Interviewer: The target is the T9SS type A sorting domain-containing protein from Porphyromonas gulae.

Target sequence: MDVTAVESGTGTSIRYEDGHLVWDEPVFSRVLLYDMQGRCVFRAETVGMNAVDLKSSLPAGIYLYRADDASGSRYSGKVNISQ

Starting nanobody, numbered sequentially along the chain: QVQLVESGGGLVQAGGSLRLSCAASGNISNILGVGWYRQTPGSQRELVATILVGNPKYAGNTNYVDSVKGRFTISGDNAKNTVYLQMSSLKPEDTAVYYCNLAKASYGPDDPDSYWGQGTQVTVSS

All structures and outcomes here are computed predictions, not measurements.

In the binder's CDR1, Leu32 rests against target Val52 and Asp53. Is the p.Leu32Asn variant predicted to lose affinity?

Designer: Yes, so the starting sequence remains the working design. Asn32 keeps both contacts and adds a hydrogen bond to the backbone of target Asp53. That bond may not repay the cost of placing a polar amide against a valine.

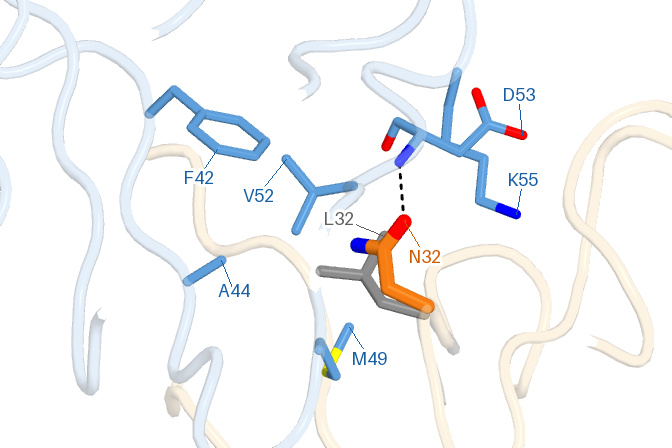
The p.Leu32Asn site near target Val52 and Asp53, with the old side chain gray, the new one orange and target residues blue. These views use one predicted model apiece and draw its polar contacts as dashes; the text goes by what most predictions agree on, which may be fewer bonds.

Interviewer: Leu52 in CDR2 lies against target Met49. Would p.Leu52Asn tighten or loosen the modelled grip?

Designer: Loosen it. Asn52 leaves the methionine and only grazes target Ala51, while binder Tyr58 and Tyr107 lose hydrogen bonds. Binder Asn63 gains contact with target Gly48, but that apparently cannot replace the hydrophobic pairing.

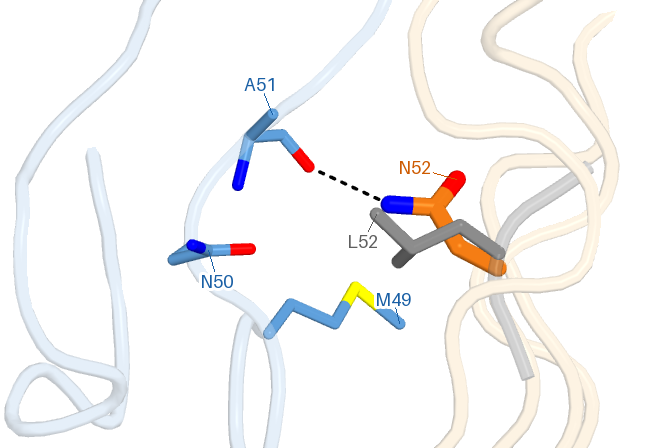
The p.Leu52Asn site with target Met49, Asn50 and Ala51.

Interviewer: Ala105 in CDR3 touches target Phe42. What does p.Ala105Ser do to predicted binding?

Designer: It becomes much weaker, and the binder cannot be placed reliably. There are no contacts to interpret, but a hydroxyl may be costly to bury against the aromatic ring.

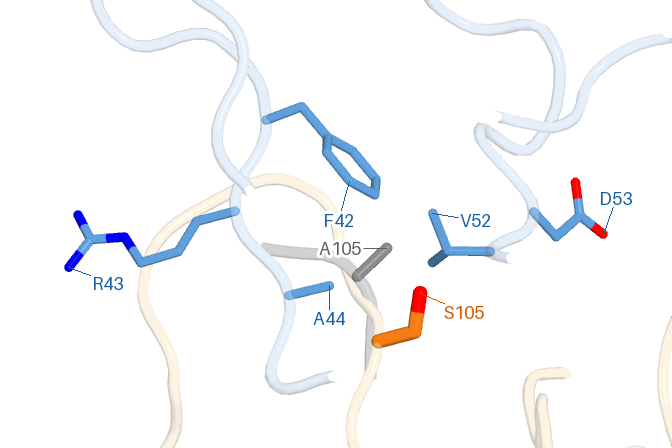
The p.Ala105Ser site with target Phe42, Arg43 and Val52.

Interviewer: Ser106 in CDR3 pairs backbone to backbone with target Arg43, adding a further hydrogen bond and some packing. Tell me whether p.Ser106Asn gains or loses affinity.

Designer: Neither; predicted affinity is about the same, and the edit is not kept. Asn106 retains the pairing and packing, and its side chain bonds to the arginine's backbone. Binder Gly108 also gains a bond to that arginine. The backbone pairing probably matters more than which small polar side chain sits here.

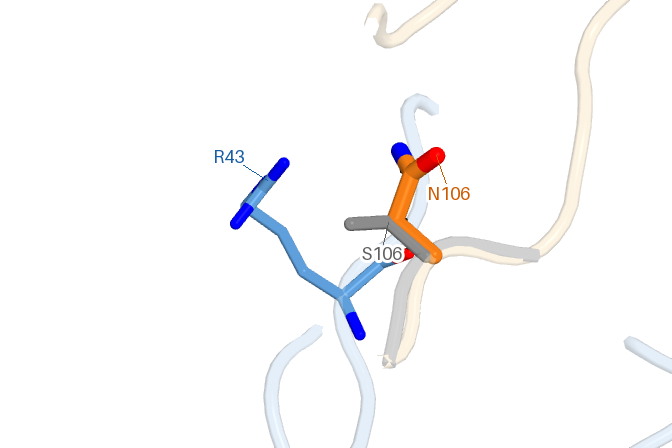
The p.Ser106Asn site beside target Arg43.

Interviewer: Tyr107 in CDR3 leans on target Phe42 and Ser57 and hydrogen-bonds to the backbone of target Leu54. Is binding preserved, improved or reduced following p.Tyr107Arg?

Designer: Roughly preserved in the prediction, though the tyrosine stays. Arg107 trades those contacts for a hydrogen bond to target Ser56, and binder Gly108 bonds to target Arg43. These polar contacts may offset the missing ring.

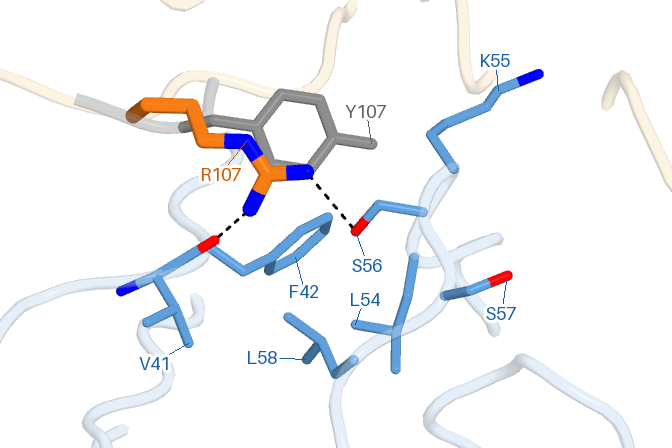
The p.Tyr107Arg site with target Phe42, Leu54, Ser56 and Ser57.

Interviewer: Ser114 in CDR3 hydrogen-bonds to target Glu45. Does the p.Ser114Thr variant lose affinity?

Designer: No, computed affinity holds about level, and the working design is unchanged. Thr114 touches the glutamate without the hydrogen bond, while binder Asp113 stops packing against it. That suggests the bond contributes little.

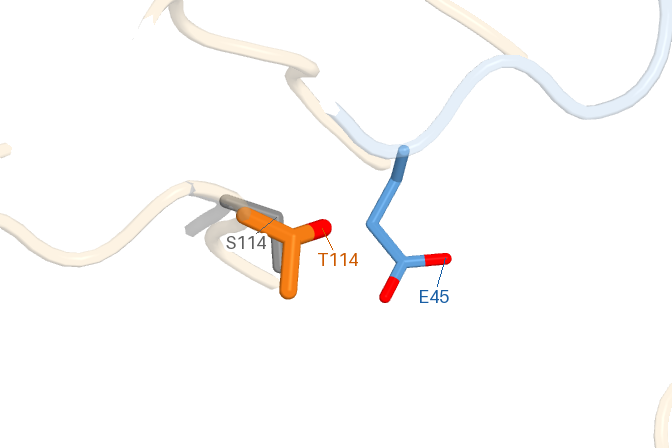
The p.Ser114Thr site beside target Glu45.

Interviewer: Back at binder Ala105, against target Phe42, would p.Ala105Met tighten or loosen the grip?

Designer: Tighten it, by prediction, and this becomes the working design. Met105 reaches both Phe42 and Lys55 of the target. Binder Asn55 and Gly108 gain backbone hydrogen bonds to target Asp53 and Arg43, respectively, although binder Ser106 and Tyr107 give up some contacts. Since serine fares badly here, the site seems to favor a nonpolar side chain, and methionine covers more of it than alanine.

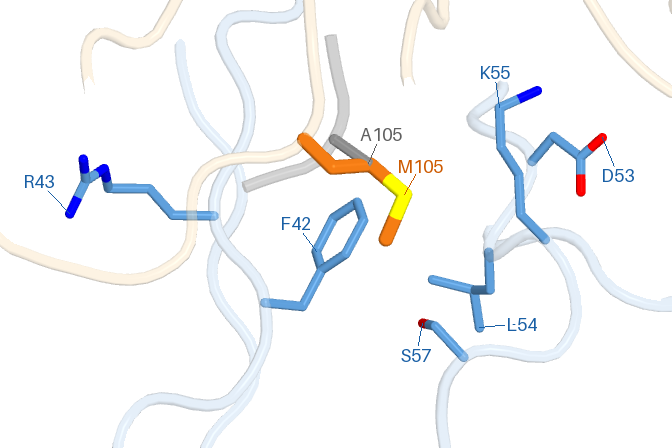
The p.Ala105Met site with target Phe42 and Lys55.

Interviewer: Asn30 in CDR1 only brushes target Lys55. What consequence does p.Asn30Gly have?

Designer: Predicted binding becomes weaker than in the Met105 working design. Gly30 is similarly peripheral, and binder Ser106 even regains a hydrogen bond to target Arg43, so the contacts don't explain the loss. Glycine may make the loop too flexible.

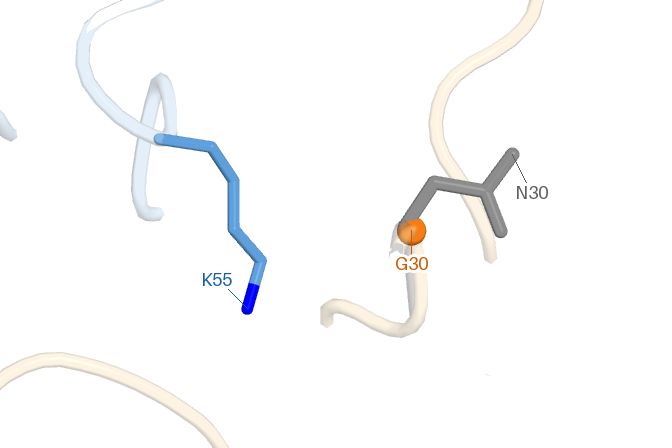
The p.Asn30Gly site near target Lys55.

Interviewer: Gly54 in CDR2 makes only glancing contact with target Asp53. Tell me whether p.Gly54Asn gains or loses affinity.

Designer: It loses a great deal of predicted affinity, and no dependable bound arrangement emerges. The loop may need glycine's backbone freedom, or there may be no room for a side chain.

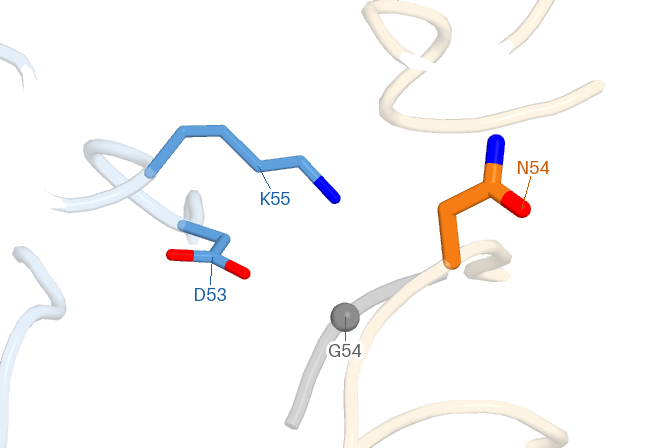
The p.Gly54Asn site with target Asp53 and Lys55.

Interviewer: Asp111 in CDR3 hydrogen-bonds through its backbone to target Arg43. Is modelled binding preserved, improved or reduced after p.Asp111Glu?

Designer: Reduced. Glu111 keeps the charge and the bond, so the contacts offer no explanation. Perhaps the shorter aspartate better supports the loop's shape.

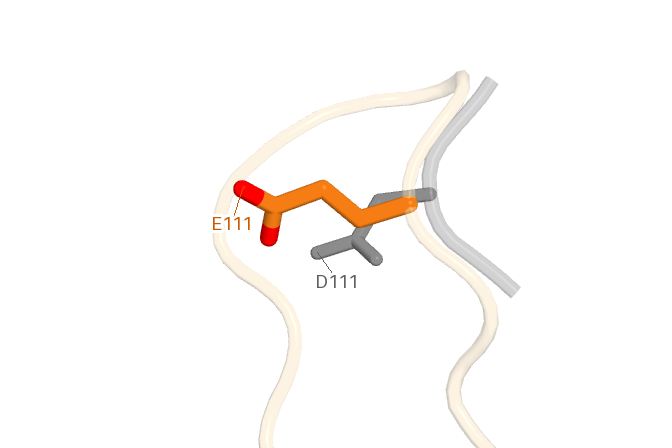
The p.Asp111Glu site, with no target residue near enough to draw.

Interviewer: Nearby in CDR3, Gly108 also makes a backbone hydrogen bond to target Arg43. Does the p.Gly108Asp variant lose affinity?

Designer: Yes, predicted affinity falls. The bond survives, and binder Ser106 and Pro109 add bonds to the same arginine, but Asp108 forms no salt bridge with it. The cost isn't apparent in the contacts and may lie in strain on the loop.

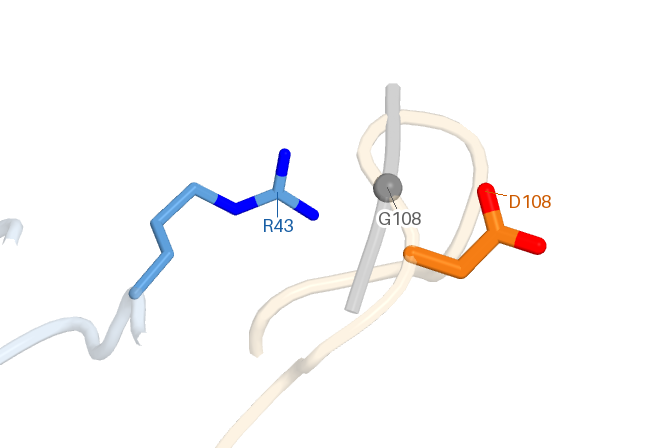
The p.Gly108Asp site beside target Arg43.

Interviewer: Tyr58 in CDR2 hydrogen-bonds to target Glu17 and nestles against target His20, Val22 and Ala51. Would p.Tyr58Trp tighten or loosen the predicted grip?

Designer: Loosen it greatly, leaving the binder's position uncertain. Tryptophan is bulkier and lacks the hydroxyl, so it probably cannot fit this patch and bond to the glutamate as tyrosine does.

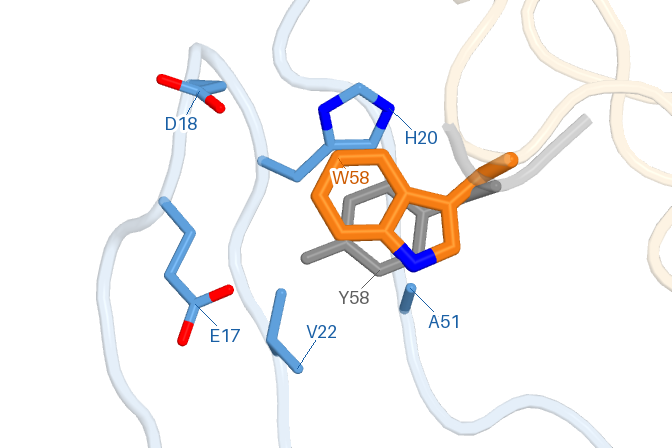
The p.Tyr58Trp site with target Glu17, His20, Val22 and Ala51.

Interviewer: Thr50 in CDR2 sits against target Gly48 and hydrogen-bonds to its backbone. How does p.Thr50Ser affect binding?

Designer: It is predicted to become far weaker, with no trustworthy model of the complex. Serine still has a hydroxyl, which suggests that threonine's methyl group matters, either filling space or holding the hydroxyl in position.

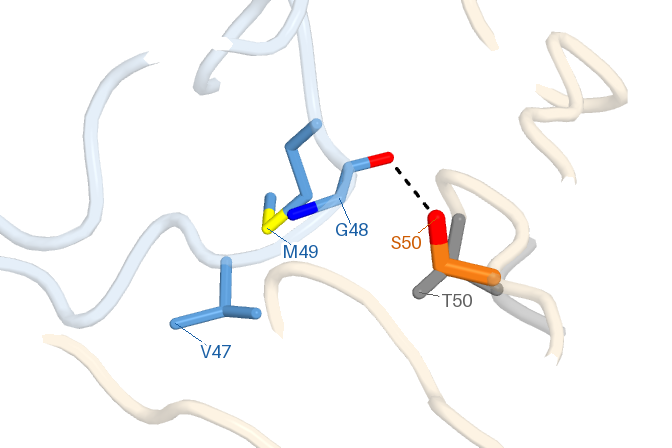
The p.Thr50Ser site with target Val47, Gly48 and Met49.

Interviewer: Ile31 in CDR1 uses its backbone to hydrogen-bond to target Lys55. Tell me whether p.Ile31Thr gains or loses affinity.

Designer: It loses computed affinity. Thr31 keeps that bond and binder Ser106 regains one to target Arg43, so the contacts leave the drop unexplained. Isoleucine's hydrophobic bulk may help anchor CDR1 within the nanobody.

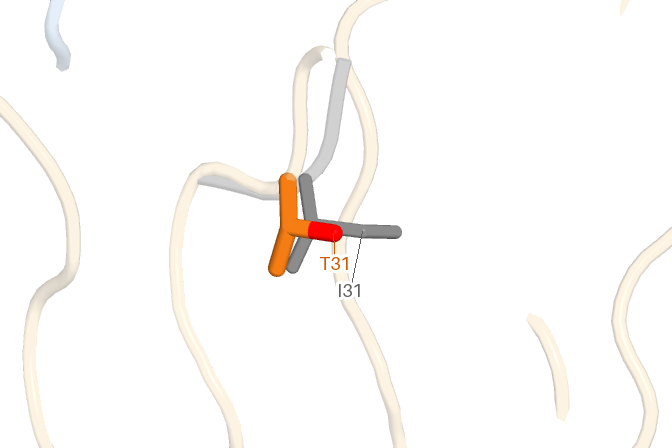
The p.Ile31Thr site, with no target residue within drawing range.

Interviewer: Gly33 in CDR1 scarcely reaches target Met49. Is binding preserved, improved or reduced following p.Gly33Gln?

Designer: Sharply reduced in the prediction, which settles on no convincing placement. A long side chain here would probably crowd the target loop around Met49.

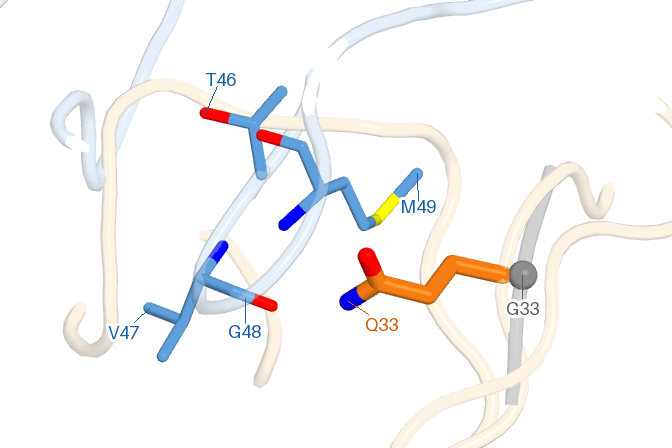
The p.Gly33Gln variant laid onto the working design's pose, with target Thr46, Val47, Gly48 and Met49.

Interviewer: Asn55 in CDR2 touches target His20 and makes a backbone hydrogen bond to target Asp53. Does the p.Asn55Arg variant lose affinity?

Designer: No, it gains predicted affinity, and Arg55 joins Met105 in the working design. It gives up the histidine contact but keeps the backbone bond, lies along target Asp53 and forms a salt bridge with it. It also hydrogen-bonds to the backbone of target Gly19. Arginine's reach and positive charge likely suit this acidic spot.

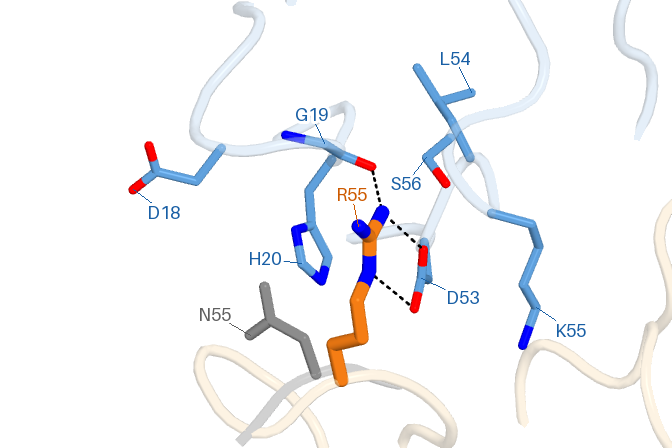
The p.Asn55Arg site with target Gly19, His20 and Asp53.

Interviewer: Asp113 in CDR3 forms a salt bridge with target Arg43 but also presses against the like-charged target Glu45. Would p.Asp113Ser tighten or loosen the modelled grip?

Designer: Likely neither, and the aspartate stays. Ser113 touches the glutamate and hydrogen-bonds to it, but the salt bridge goes, as do the backbone bonds from binder Gly108 and Asp111 to target Arg43. Relieved repulsion and lost attraction may roughly cancel.

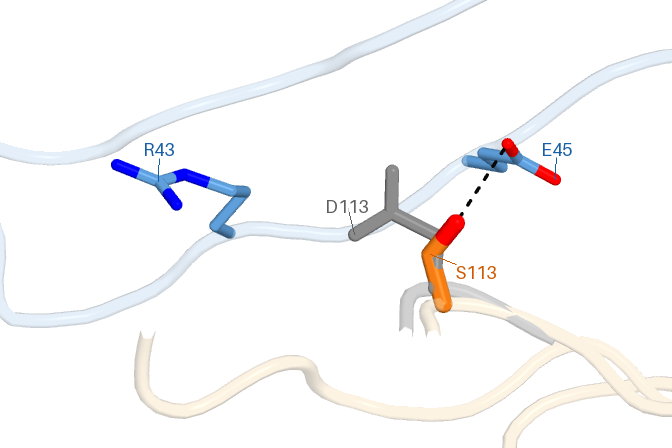
The p.Asp113Ser site with target Arg43 and Glu45.

Interviewer: Binder Thr50 still contacts target Gly48 and bonds to its backbone. What consequence does p.Thr50Asp have?

Designer: Binding is expected to become much weaker, and no credible docked structure results. Like serine, aspartate lacks threonine's methyl branch, and it may also bury a charge against the target's backbone.

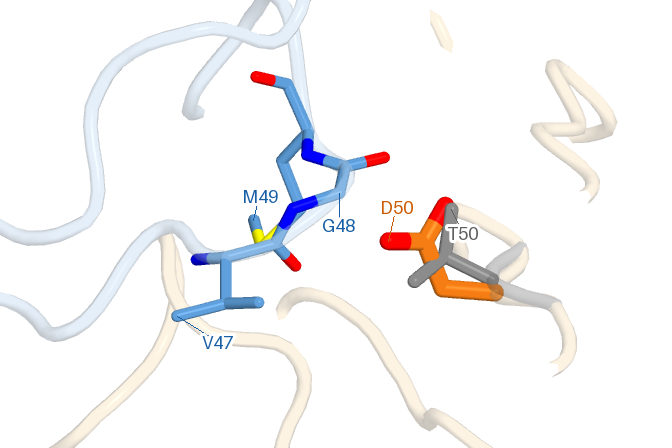
The p.Thr50Asp variant laid onto the working design's pose, with target Val47, Gly48 and Met49.

Interviewer: Which design is best overall?

Designer: The one carrying p.Ala105Met and p.Asn55Arg. Its predicted binding is far better than the starting nanobody's, and its interface is modelled with confidence.

Its sequence is: QVQLVESGGGLVQAGGSLRLSCAASGNISNILGVGWYRQTPGSQRELVATILVGRPKYAGNTNYVDSVKGRFTISGDNAKNTVYLQMSSLKPEDTAVYYCNLAKMSYGPDDPDSYWGQGTQVTVSS

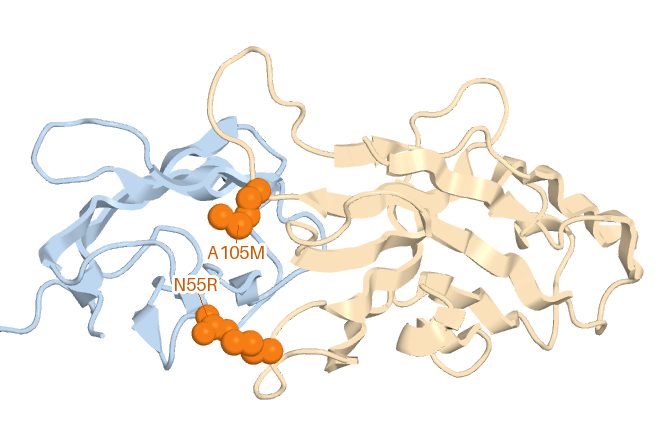
The whole final complex, with the target pale blue, the binder pale orange, and binder Met105 and Arg55 as orange spheres.

Interviewer: What does this target want from a binder?

Designer: The predictions favor nonpolar side chains at binder positions 32, 52 and 105: leucine against target Phe42 and Val52, leucine against target Met49 and Ala51, and methionine spanning target Phe42 and Lys55. Polar replacements fare worse at each.

In CDR2 they favor positive charge, with Arg55 meeting target Asp53. Binder Lys57, never edited, likewise pairs with target Glu17 and Asp18. Binder Thr50 and Tyr58 seem to need a close fit, since even similar residues cost much predicted affinity.

CDR3 holds target Arg43 largely through backbone hydrogen bonds, and binder positions 106, 107, 113 and 114 each tolerate the one substitution tried, without benefit. The predictions argue against adding side chains at binder Gly33, Gly54 and Gly108, and for keeping binder Asn30, Ile31 and Asp111. These residues make little side-chain contact with the target, but they may shape the loops that carry the interface.